The target is an rRNA methyltransferase from Bacillales, and the sequence used here may be just one domain of it. The binding site is a largely helical surface that mixes hydrophobic, polar and acidic side chains, bordered by a strand and by loops from both ends of the chain.

Target sequence: MWIKGNGRLISITDESRVKFRTNISKSILDQLNKLAIENNTHVNYLIESGLVAVLSEGFISYNKELRPKDRVQYKTTYDKDLLENVKQFAKQHGLFINDVIEYSVKHINLENIKNSAYRNRVE

The binder is a nanobody (VHH) of 115 residues, with this starting sequence: QLQLVESGGGLVQAGGSMRLSCAASRNIGNIRIGWHRQAPGKQRELVAKIGFIVAKYADSVKGRFTISRDNTKNTVYLQMNSLKVEDTAVYYCAAFDYLSGNDYWGQGTQVTVSS

The two are predicted to dock like this:
């Protein structure tokens, strides 16, 4: 919020979103697409909600032997700082970023999530 | 809905130290929070910010300033060491809520560094 009264209220000095490609379970992506439609939002915002919850708790219980076999390429935008913290969190736990993303899906909080109107505002 | 209150500013001699505090009205565990400053006649600039793990600093303050957070007190701190006259500014606490996408700003606290 660095521009008041004359334009958008979103910071323009801190490039806020970046594109990131990774491989995510197709089954999980299908679930996320359905959830996004049901809640008038986008898959990346749902993922970000789950990631915020996981990083806020600071805990992940992940079984590497249960990694999905149906991972497919998925590219979307994320808040730049959030993604940097996710990368560090994954490194600290000896996990891939997509492990953390997939784990986070069951931690999504729908009550405060960004919606389609927000995307039109800032993107 | 989120209020930020800065404290700890004032007058300090060059070379000295000062610690700013930013108290939040609710839990900050899921919020990116940081410090910005605005010197007279200048644009507001980012000084430091902290997410869950990663802290970042403006080049002009690296090695002199340290940002930290205490989630149990809903407070973020800026420790400022080796202060210079050019650090004189109003310092603002700012927060970004990743979930709602909303920004929040405090009222600011004056830091004046005398030679």
């Amino acid at each position: 919020m660095w521009i008041k009264g004359n334009g958008r209220l979103i910071s323009i000095t801190d490039e806020s979103r970046v594109k990131f490609r990774t491989n995510i379970s197709k089954s999980i992506l299908d679930q996320l697409n359905k959830l996004a439609i049901e809640n008038n939002t986008h898959v990346n915002y749902l993922i970000e909600s789950g990631l915020v919850a996981v990083l806020s708790e600071g805990f992940i219980s992940y079984n590497k032997e249960l990694r999905p076999k149906d991972r497919v390429q998925y590219k979307t935008t994320y808040d730049k700082d959030l993604l940097e913290n996710v990368k560090q969190f994954a490194k600290q736990h000896g996990l891939f970023i997509n492990d953390v993303i997939e784990y986070s899906v069951k931690h999504i909080n729908l009550e405060n999530i960004k919606n389609s109107a927000y995307r039109n505002r800032v993107e | 809905q989120l209020q930020l209150v800065e404290s700890g500013g004032g007058l300090v001699q060059a070379g000295g130290s000062m610690r700013l505090s930013c108290a939040a009205s609710r839990n900050i565990g899921n919020i990116r929070i940081g410090w910005h400053r605005q010197a007279p006649g200048k644009q507001r600039e980012l000084v430091a910010k902290i997410g869950f793990i990663v802290a970042k600093y403006a080049d002009s303050v690296k090695g002199r300033f340290t940002i930290s957070r205490d989630n149990t007190k809903n407070t973020v701190y800026l420790q400022m060491n080796s202060l210079k006259v050019e650090d004189t500014a109003v310092y603002y606490c700012a927060a970004f809520d990743y979930l709602s996408g909303n920004d929040y700003w405090g009222q600011g606290t004056q830091v004046t560094v005398s030679s």

Residues are numbered sequentially along each chain, without an antibody numbering scheme. Every effect below comes from comparing predicted interfaces, so structures and outcomes alike are computed rather than measured.

In the starting model, the binder's CDR2 loop lays Phe52, Ile53 and Val54 against the target's helices, and each makes a backbone hydrogen bond to target Asn85. The binder's Arg32, Lys49 and Lys56 pair with acidic residues nearby, while Tyr98 and Leu99 of CDR3 rest against target Val52. Each candidate is made from and compared with the best design so far, called the reference, which at first is the starting design.

Q: What happens when the binder changes phenylalanine 52 to glutamine, tyrosine 98 to leucine, leucine 99 to tyrosine and asparagine 102 to glutamine?

A: Predicted affinity decreases sharply, and the reference stays. In the reference, Phe52 covers target Val52, Leu55, Ser56, Leu82 and Asn85, and Tyr98 shares part of that patch. Removing both rings plausibly costs much hydrophobic packing. However, the candidate cannot be placed reliably on the target, and no single substitution can be blamed.

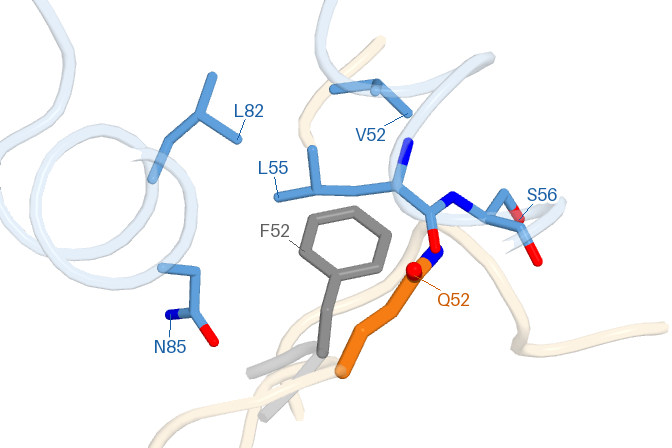
Phenylalanine 52 to glutamine, overlaid on the reference pose near target Val52, Leu55 and Leu82, with the old side chain gray, the new one orange and target residues blue. Each close-up shows one of several predicted models, with close polar atoms joined by dashes; only those that persist from model to model count as bonds in the text.

Q: What about isoleucine 53 to methionine, tyrosine 98 to isoleucine, glycine 101 to leucine and asparagine 102 to serine?

A: This candidate is predicted to bind far more weakly and is dropped. The reference's Ile53 lies against target Gln88, Phe89 and Gln92, its Tyr98 meets Val52, Asp79 and Leu82, and its Gly101 grazes Lys114 and Tyr118. Reshaping all three spots may spoil the fit, though the resulting pose is too uncertain to show how.

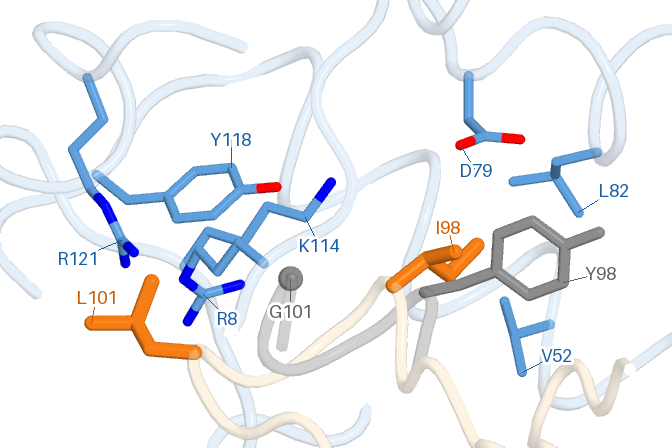
Tyrosine 98 to isoleucine and glycine 101 to leucine, with target Val52, Asp79, Leu82, Lys114 and Tyr118.

Q: How does the binder fare with valine 54 to glycine, lysine 56 to glutamate, serine 100 to arginine and aspartate 103 to asparagine?

A: Predicted affinity decreases greatly, so none is kept. With no dependable pose, only the old contacts offer clues. Glycine lacks the side chain that Val54 sets against target Asn85 and Gln88. Glutamate would turn the salt bridge with target Glu84 into repulsion, and arginine would bring positive charge near target Lys114. Any of these could contribute.

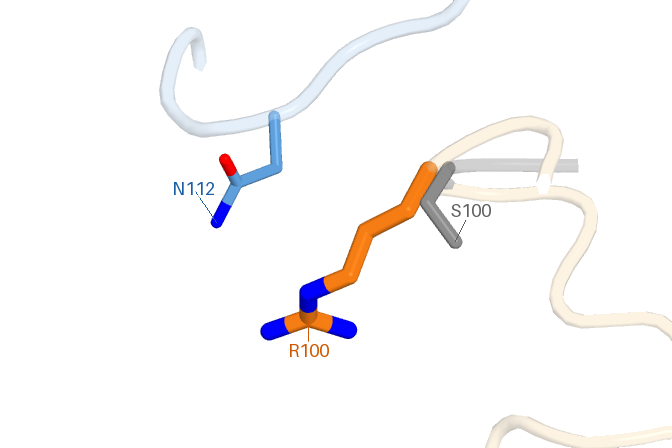
Serine 100 to arginine, beside target Asn112.

Q: What follows from glycine 29 to arginine, asparagine 30 to threonine, tyrosine 98 to phenylalanine and serine 100 to threonine?

A: Predicted affinity increases, and all four enter the new reference. Arg29 leans on target Ser56, where glycine made a backbone hydrogen bond, and Thr30 firms up a faint contact with target Val52. Phe98 keeps tyrosine's partners, adds target Asp81 and gains a backbone hydrogen bond to Lys114. Thr100, like serine, only brushes the target.

The binder gives up Arg32's salt bridge to target Asp79 and Leu99's contact with target Val52. The gains seem to outweigh these losses, but this comparison cannot divide the credit.

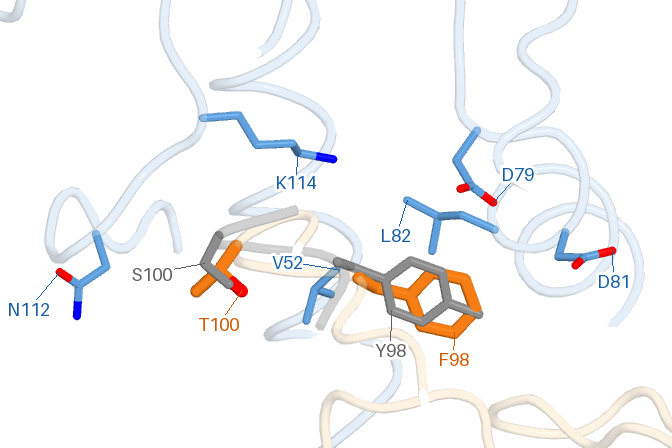
Tyrosine 98 to phenylalanine and serine 100 to threonine, with target Val52, Asp79, Asp81, Leu82, Asn112 and Lys114.

Q: What does glycine 101 to valine do on its own?

A: The candidate is predicted to bind more weakly, so glycine stays. Valine presses against target Lys114 and Tyr118, which glycine hardly reaches, and the binder's Leu99 regains target Val52. Extra contact is evidently not enough. Glycine permits backbone angles that a branched residue resists, and CDR3 may need that freedom here.

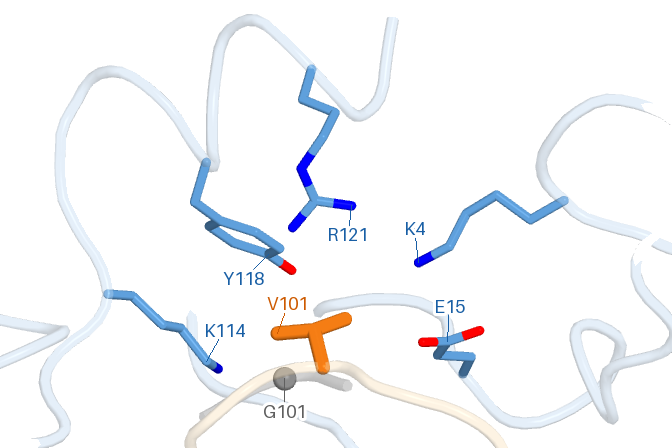
Glycine 101 to valine, near target Lys114 and Tyr118.

Q: How does lysine 56 to leucine compare?

A: Predicted affinity is essentially unchanged, and the reference stands. Lysine forms a salt bridge with target Glu84 but also sits near the positive Lys80. Leucine has neither interaction and only skims target Asp81. Losing an attraction and a repulsion together may roughly cancel out.

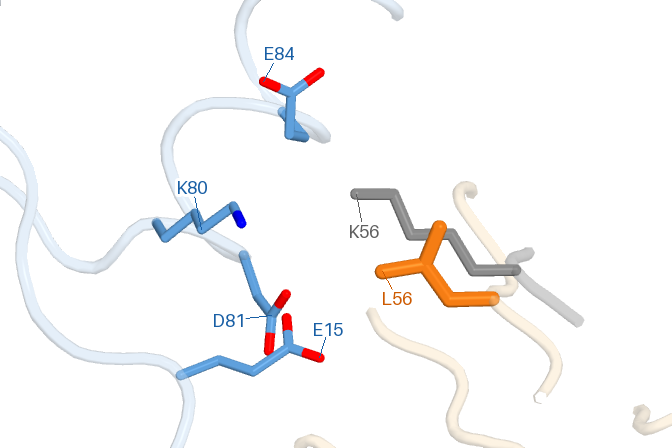
Lysine 56 to leucine, with target Lys80, Asp81 and Glu84.

Q: In CDR3, what is the effect of phenylalanine 96 to lysine?

A: The candidate is predicted to bind about as tightly, and Phe96 is retained. The ring makes only glancing contact with target Asp79 and Tyr118, whereas lysine forms a salt bridge with Asp79. Charged groups must shed water to pair, which may use up what the bridge provides.

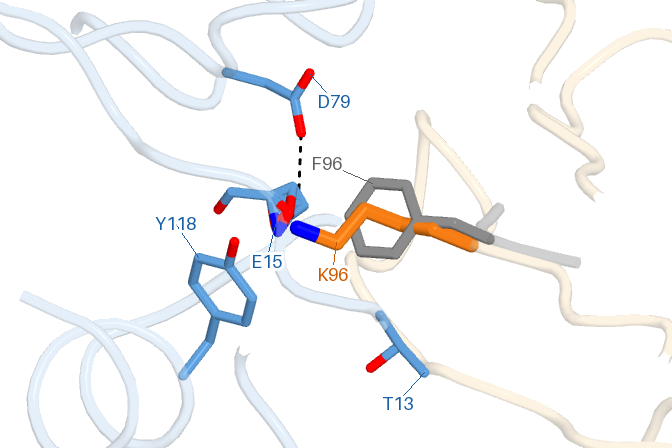
Phenylalanine 96 to lysine, near target Asp79 and Tyr118.

Q: What comes of changing tyrosine 104 to isoleucine?

A: Predicted affinity decreases steeply, and the substitution is rejected. Neither residue holds a lasting contact with the target, so the contacts do not explain the result. The tyrosine may support the shape of CDR3 from within the binder.

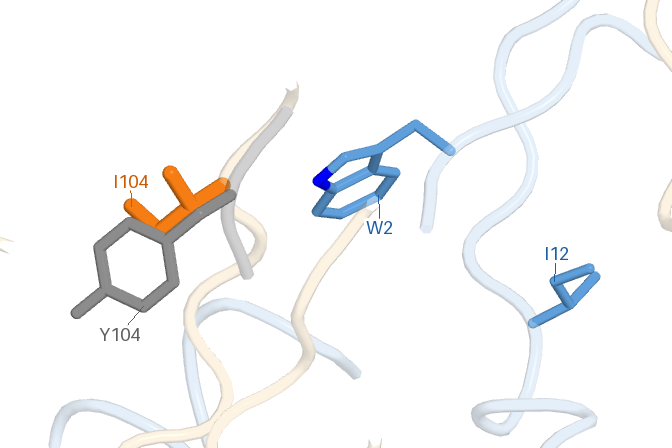
Tyrosine 104 to isoleucine, with target Trp2 and Ile12.

Q: What if isoleucine 53 to glutamine is combined with alanine 94 to phenylalanine, alanine 95 to valine and tyrosine 104 to phenylalanine?

A: The combination is predicted to bind much more weakly and is set aside. Gln53 keeps the backbone hydrogen bond to target Asn85 but trades packing against Gln88 and Phe89 for a hydrogen bond to Gln92. The other three positions have no stable target contact before or after, though added bulk at the base of CDR3 could distort the loop.

Other contacts rearrange too: the binder's Phe52 loses target Leu82, while its Arg32 regains Asp79. The individual effects cannot be separated.

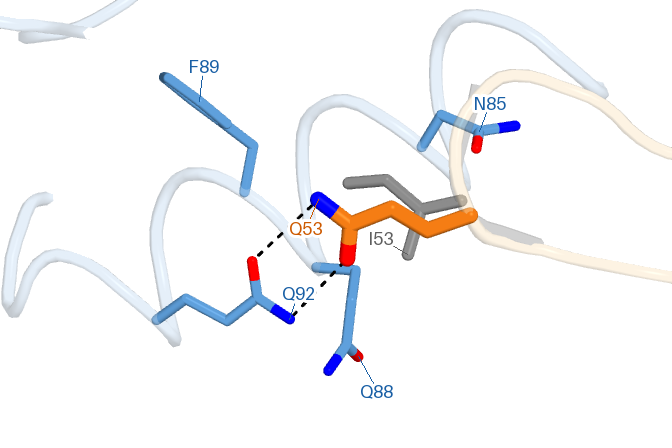
Isoleucine 53 to glutamine, with target Asn85, Gln88, Phe89 and Gln92.

Q: What happens on returning threonine 100 to serine?

A: Predicted affinity decreases, so Thr100 stays. This isolates one of the four substitutions adopted together and shows that it contributes. Both residues lightly touch target Asn112, Lys114 and Tyr118. With serine, however, the binder's Phe98 loses its contact with Asp81 and its backbone hydrogen bond to Lys114, although Arg32, Leu99 and Asp103 gain contacts. Threonine's extra methyl group may help hold the loop so that Phe98 seats well.

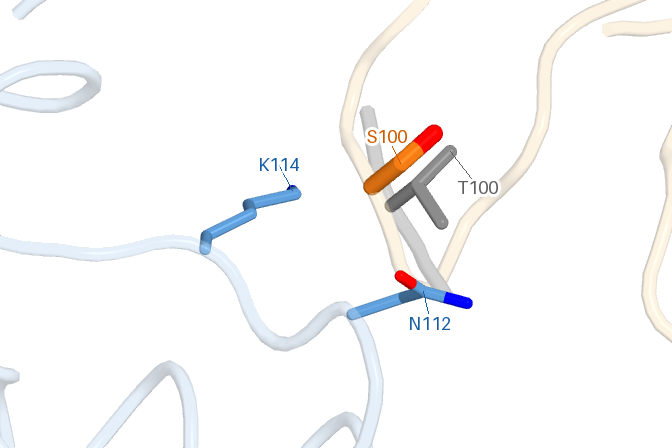
Threonine 100 to serine, beside target Asn112 and Lys114.

Q: How do arginine 32 to tyrosine, glycine 51 to aspartate, leucine 99 to tryptophan and tyrosine 104 to phenylalanine act together?

A: There is a large decrease in predicted affinity, and the reference holds. No trustworthy pose emerges. Tyrosine cannot reproduce Arg32's salt bridge with target Asp81, aspartate adds negative charge facing an acidic region, and tryptophan may be too large for Leu99's place against target Ser49. Each is only a possible cause.

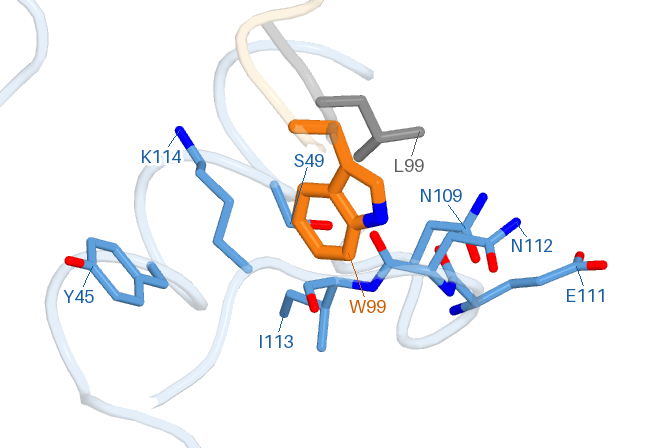
Leucine 99 to tryptophan, overlaid on the reference pose near target Tyr45, Ser49, Asn112 and Ile113.

Q: What does glycine 101 to aspartate do?

A: The candidate is predicted to bind more weakly and is not adopted. Where glycine makes scant contact, aspartate forms a salt bridge with target Lys114 and both hydrogen bonds to and rests against Tyr118, but the pose shifts. Since valine also loses here, a side chain at this position may disturb the overall fit by more than its contacts repay.

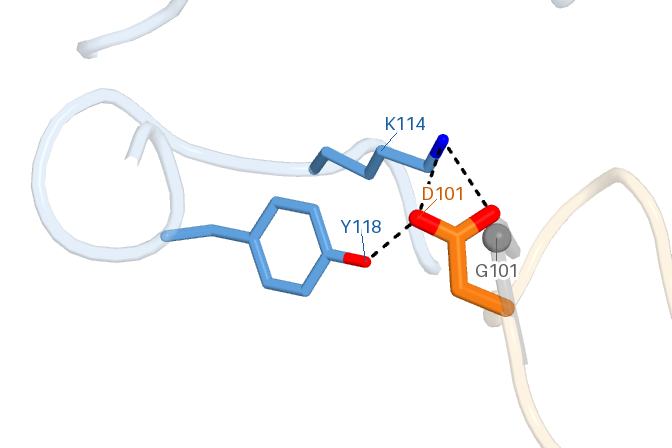
Glycine 101 to aspartate, with target Lys114 and Tyr118.

Q: And aspartate 103 to threonine?

A: Predicted affinity increases, making this candidate the reference. Asp103 touches target Met1 in the starting design but by this stage has no consistent partner. Threonine nestles against target Thr13 and hydrogen bonds to Glu15. A neutral hydroxyl probably suits this loop better because it can donate a hydrogen bond to a glutamate that aspartate would repel.

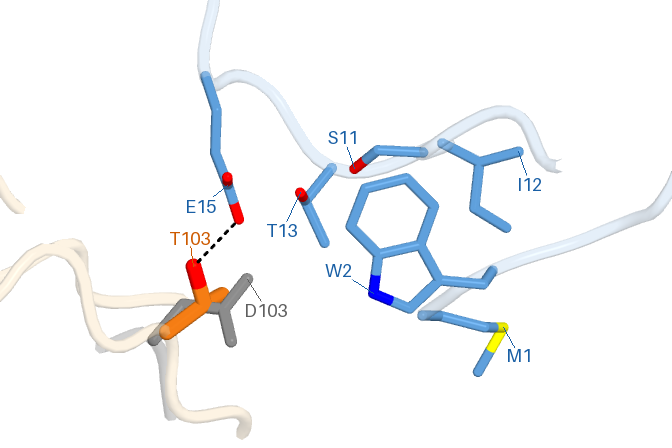
Aspartate 103 to threonine, near target Met1, Thr13 and Glu15.

Q: In CDR2, how does lysine 49 to arginine fare?

A: Predicted affinity stays about level, and lysine is kept. Lys49 forms salt bridges with target Asp14 and Asp81, whereas arginine pairs only with Asp81. Meanwhile the binder's Lys56 gains a bridge to Asp81 and its Phe96 meets Asp14, which may make up the difference.

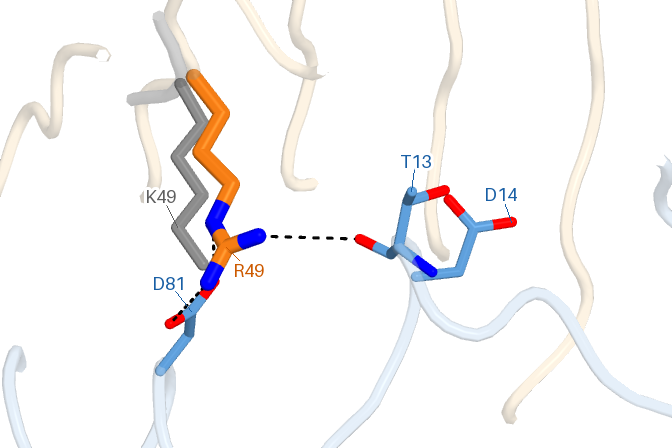
Lysine 49 to arginine, with target Thr13, Asp14 and Asp81.

Q: In CDR1, what is the effect of isoleucine 31 to leucine?

A: The candidate is predicted to bind more tightly and becomes the reference. Neither side chain engages the target steadily, so the contacts offer no explanation. Moving the branch point away from the backbone might improve packing within the binder and help position the neighboring Thr30 and Arg32.

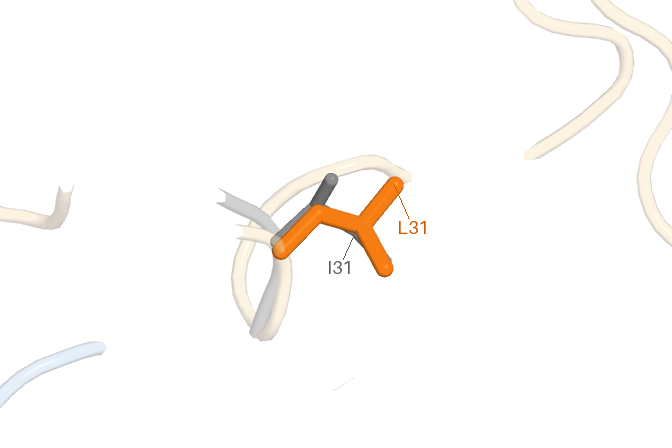
Isoleucine 31 to leucine, with no target residue close enough to draw.

Q: What results from glycine 51 to arginine, valine 54 to tryptophan, phenylalanine 96 to tyrosine and phenylalanine 98 to leucine?

A: Predicted affinity decreases sharply, leaving the reference in place. Several new contacts look attractive: Arg51 pairs with target Asp79, and Trp54 extends to Leu55 and Phe89. Tyr96 keeps the contact with target Glu15.

However, Leu98 loses target Val52 and Asp81 while picking up Glu48, and the binder's Phe52 and Ile53 both lose their backbone hydrogen bonds to Asn85. The bulkier residues may pry CDR2 from its seat, although no substitution is tested alone.

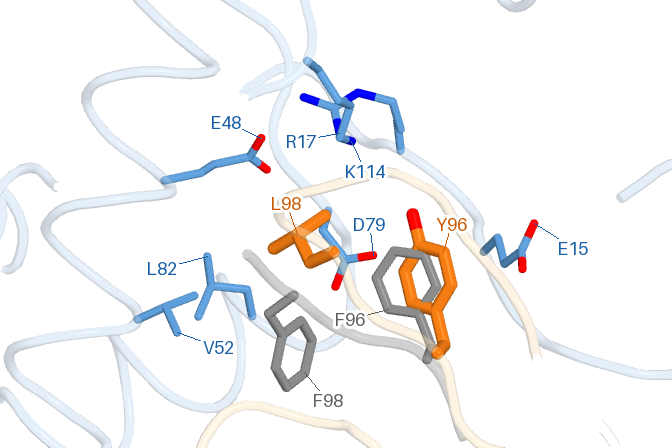
Phenylalanine 98 to leucine and phenylalanine 96 to tyrosine, with target Glu15, Glu48, Val52, Asp79 and Leu82.

Q: How does isoleucine 53 to valine compare?

A: This candidate is predicted to bind more weakly, so Ile53 remains. Valine preserves the backbone hydrogen bond to target Asn85 and sits against Asn85 and Gln88, but it no longer reaches Phe89 or Gln92. Isoleucine's additional carbon appears to supply useful reach along this helix.

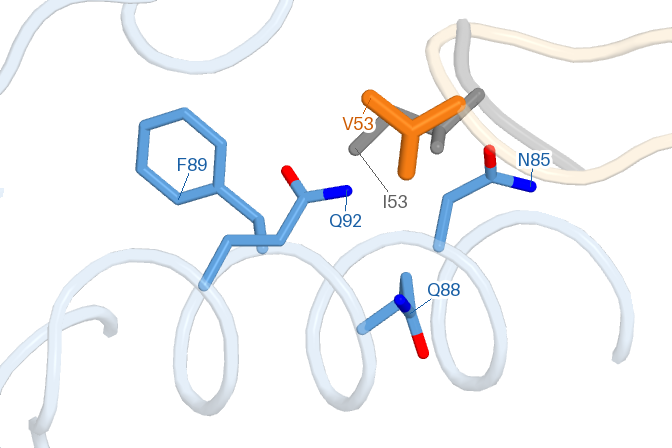
Isoleucine 53 to valine, with target Asn85, Gln88, Phe89 and Gln92.

The best design overall is the reference that acquires Leu31: QLQLVESGGGLVQAGGSMRLSCAASRNIRTLRIGWHRQAPGKQRELVAKIGFIVAKYADSVKGRFTISRDNTKNTVYLQMNSLKVEDTAVYYCAAFDFLTGNTYWGQGTQVTVSS

It carries glycine 29 to arginine, asparagine 30 to threonine, isoleucine 31 to leucine, tyrosine 98 to phenylalanine, serine 100 to threonine and aspartate 103 to threonine. It is predicted to bind far more tightly than the starting design, and its interface is modelled with confidence.

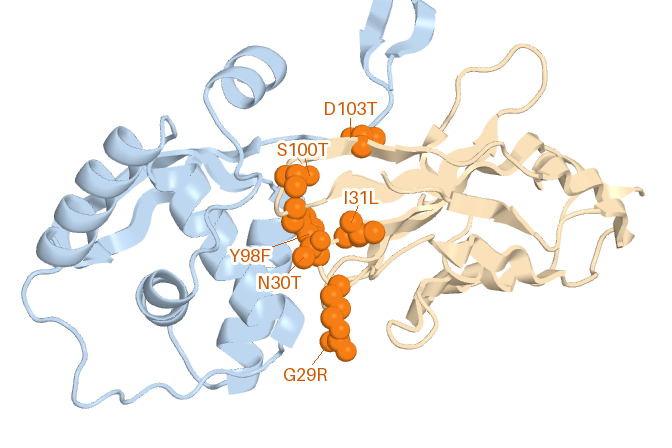
The whole final complex, with the target pale blue, the binder pale orange and side chains that differ from the start as orange spheres.

The predictions favor a binder that covers the target's Val52, Leu55 and Leu82 with aromatic rings at binder positions 52 and 98, although those rings are removed only alongside other substitutions. They also favor a CDR2 backbone that hydrogen bonds to target Asn85 from positions 52 to 54, with isoleucine at 53 to reach Phe89 and Gln92.

Around this core, the best model has positive side chains at binder positions 32 and 49 facing target Asp81, and a neutral hydrogen bond donor at 103 facing Glu15. Binder positions 56 and 96 each tolerate the single substitution tried. Residues with little or no direct contact matter as well, with the predictions preferring Leu31, Thr100, Gly101 and Tyr104 in the binder.

The predictions argue against shortening the binder's Ile53, giving position 101 a side chain or replacing Tyr104 with isoleucine. Less directly, they discourage crowding CDR2 or making it acidic. An added salt bridge or packing contact appears to be worth little here if it unsettles the existing fit.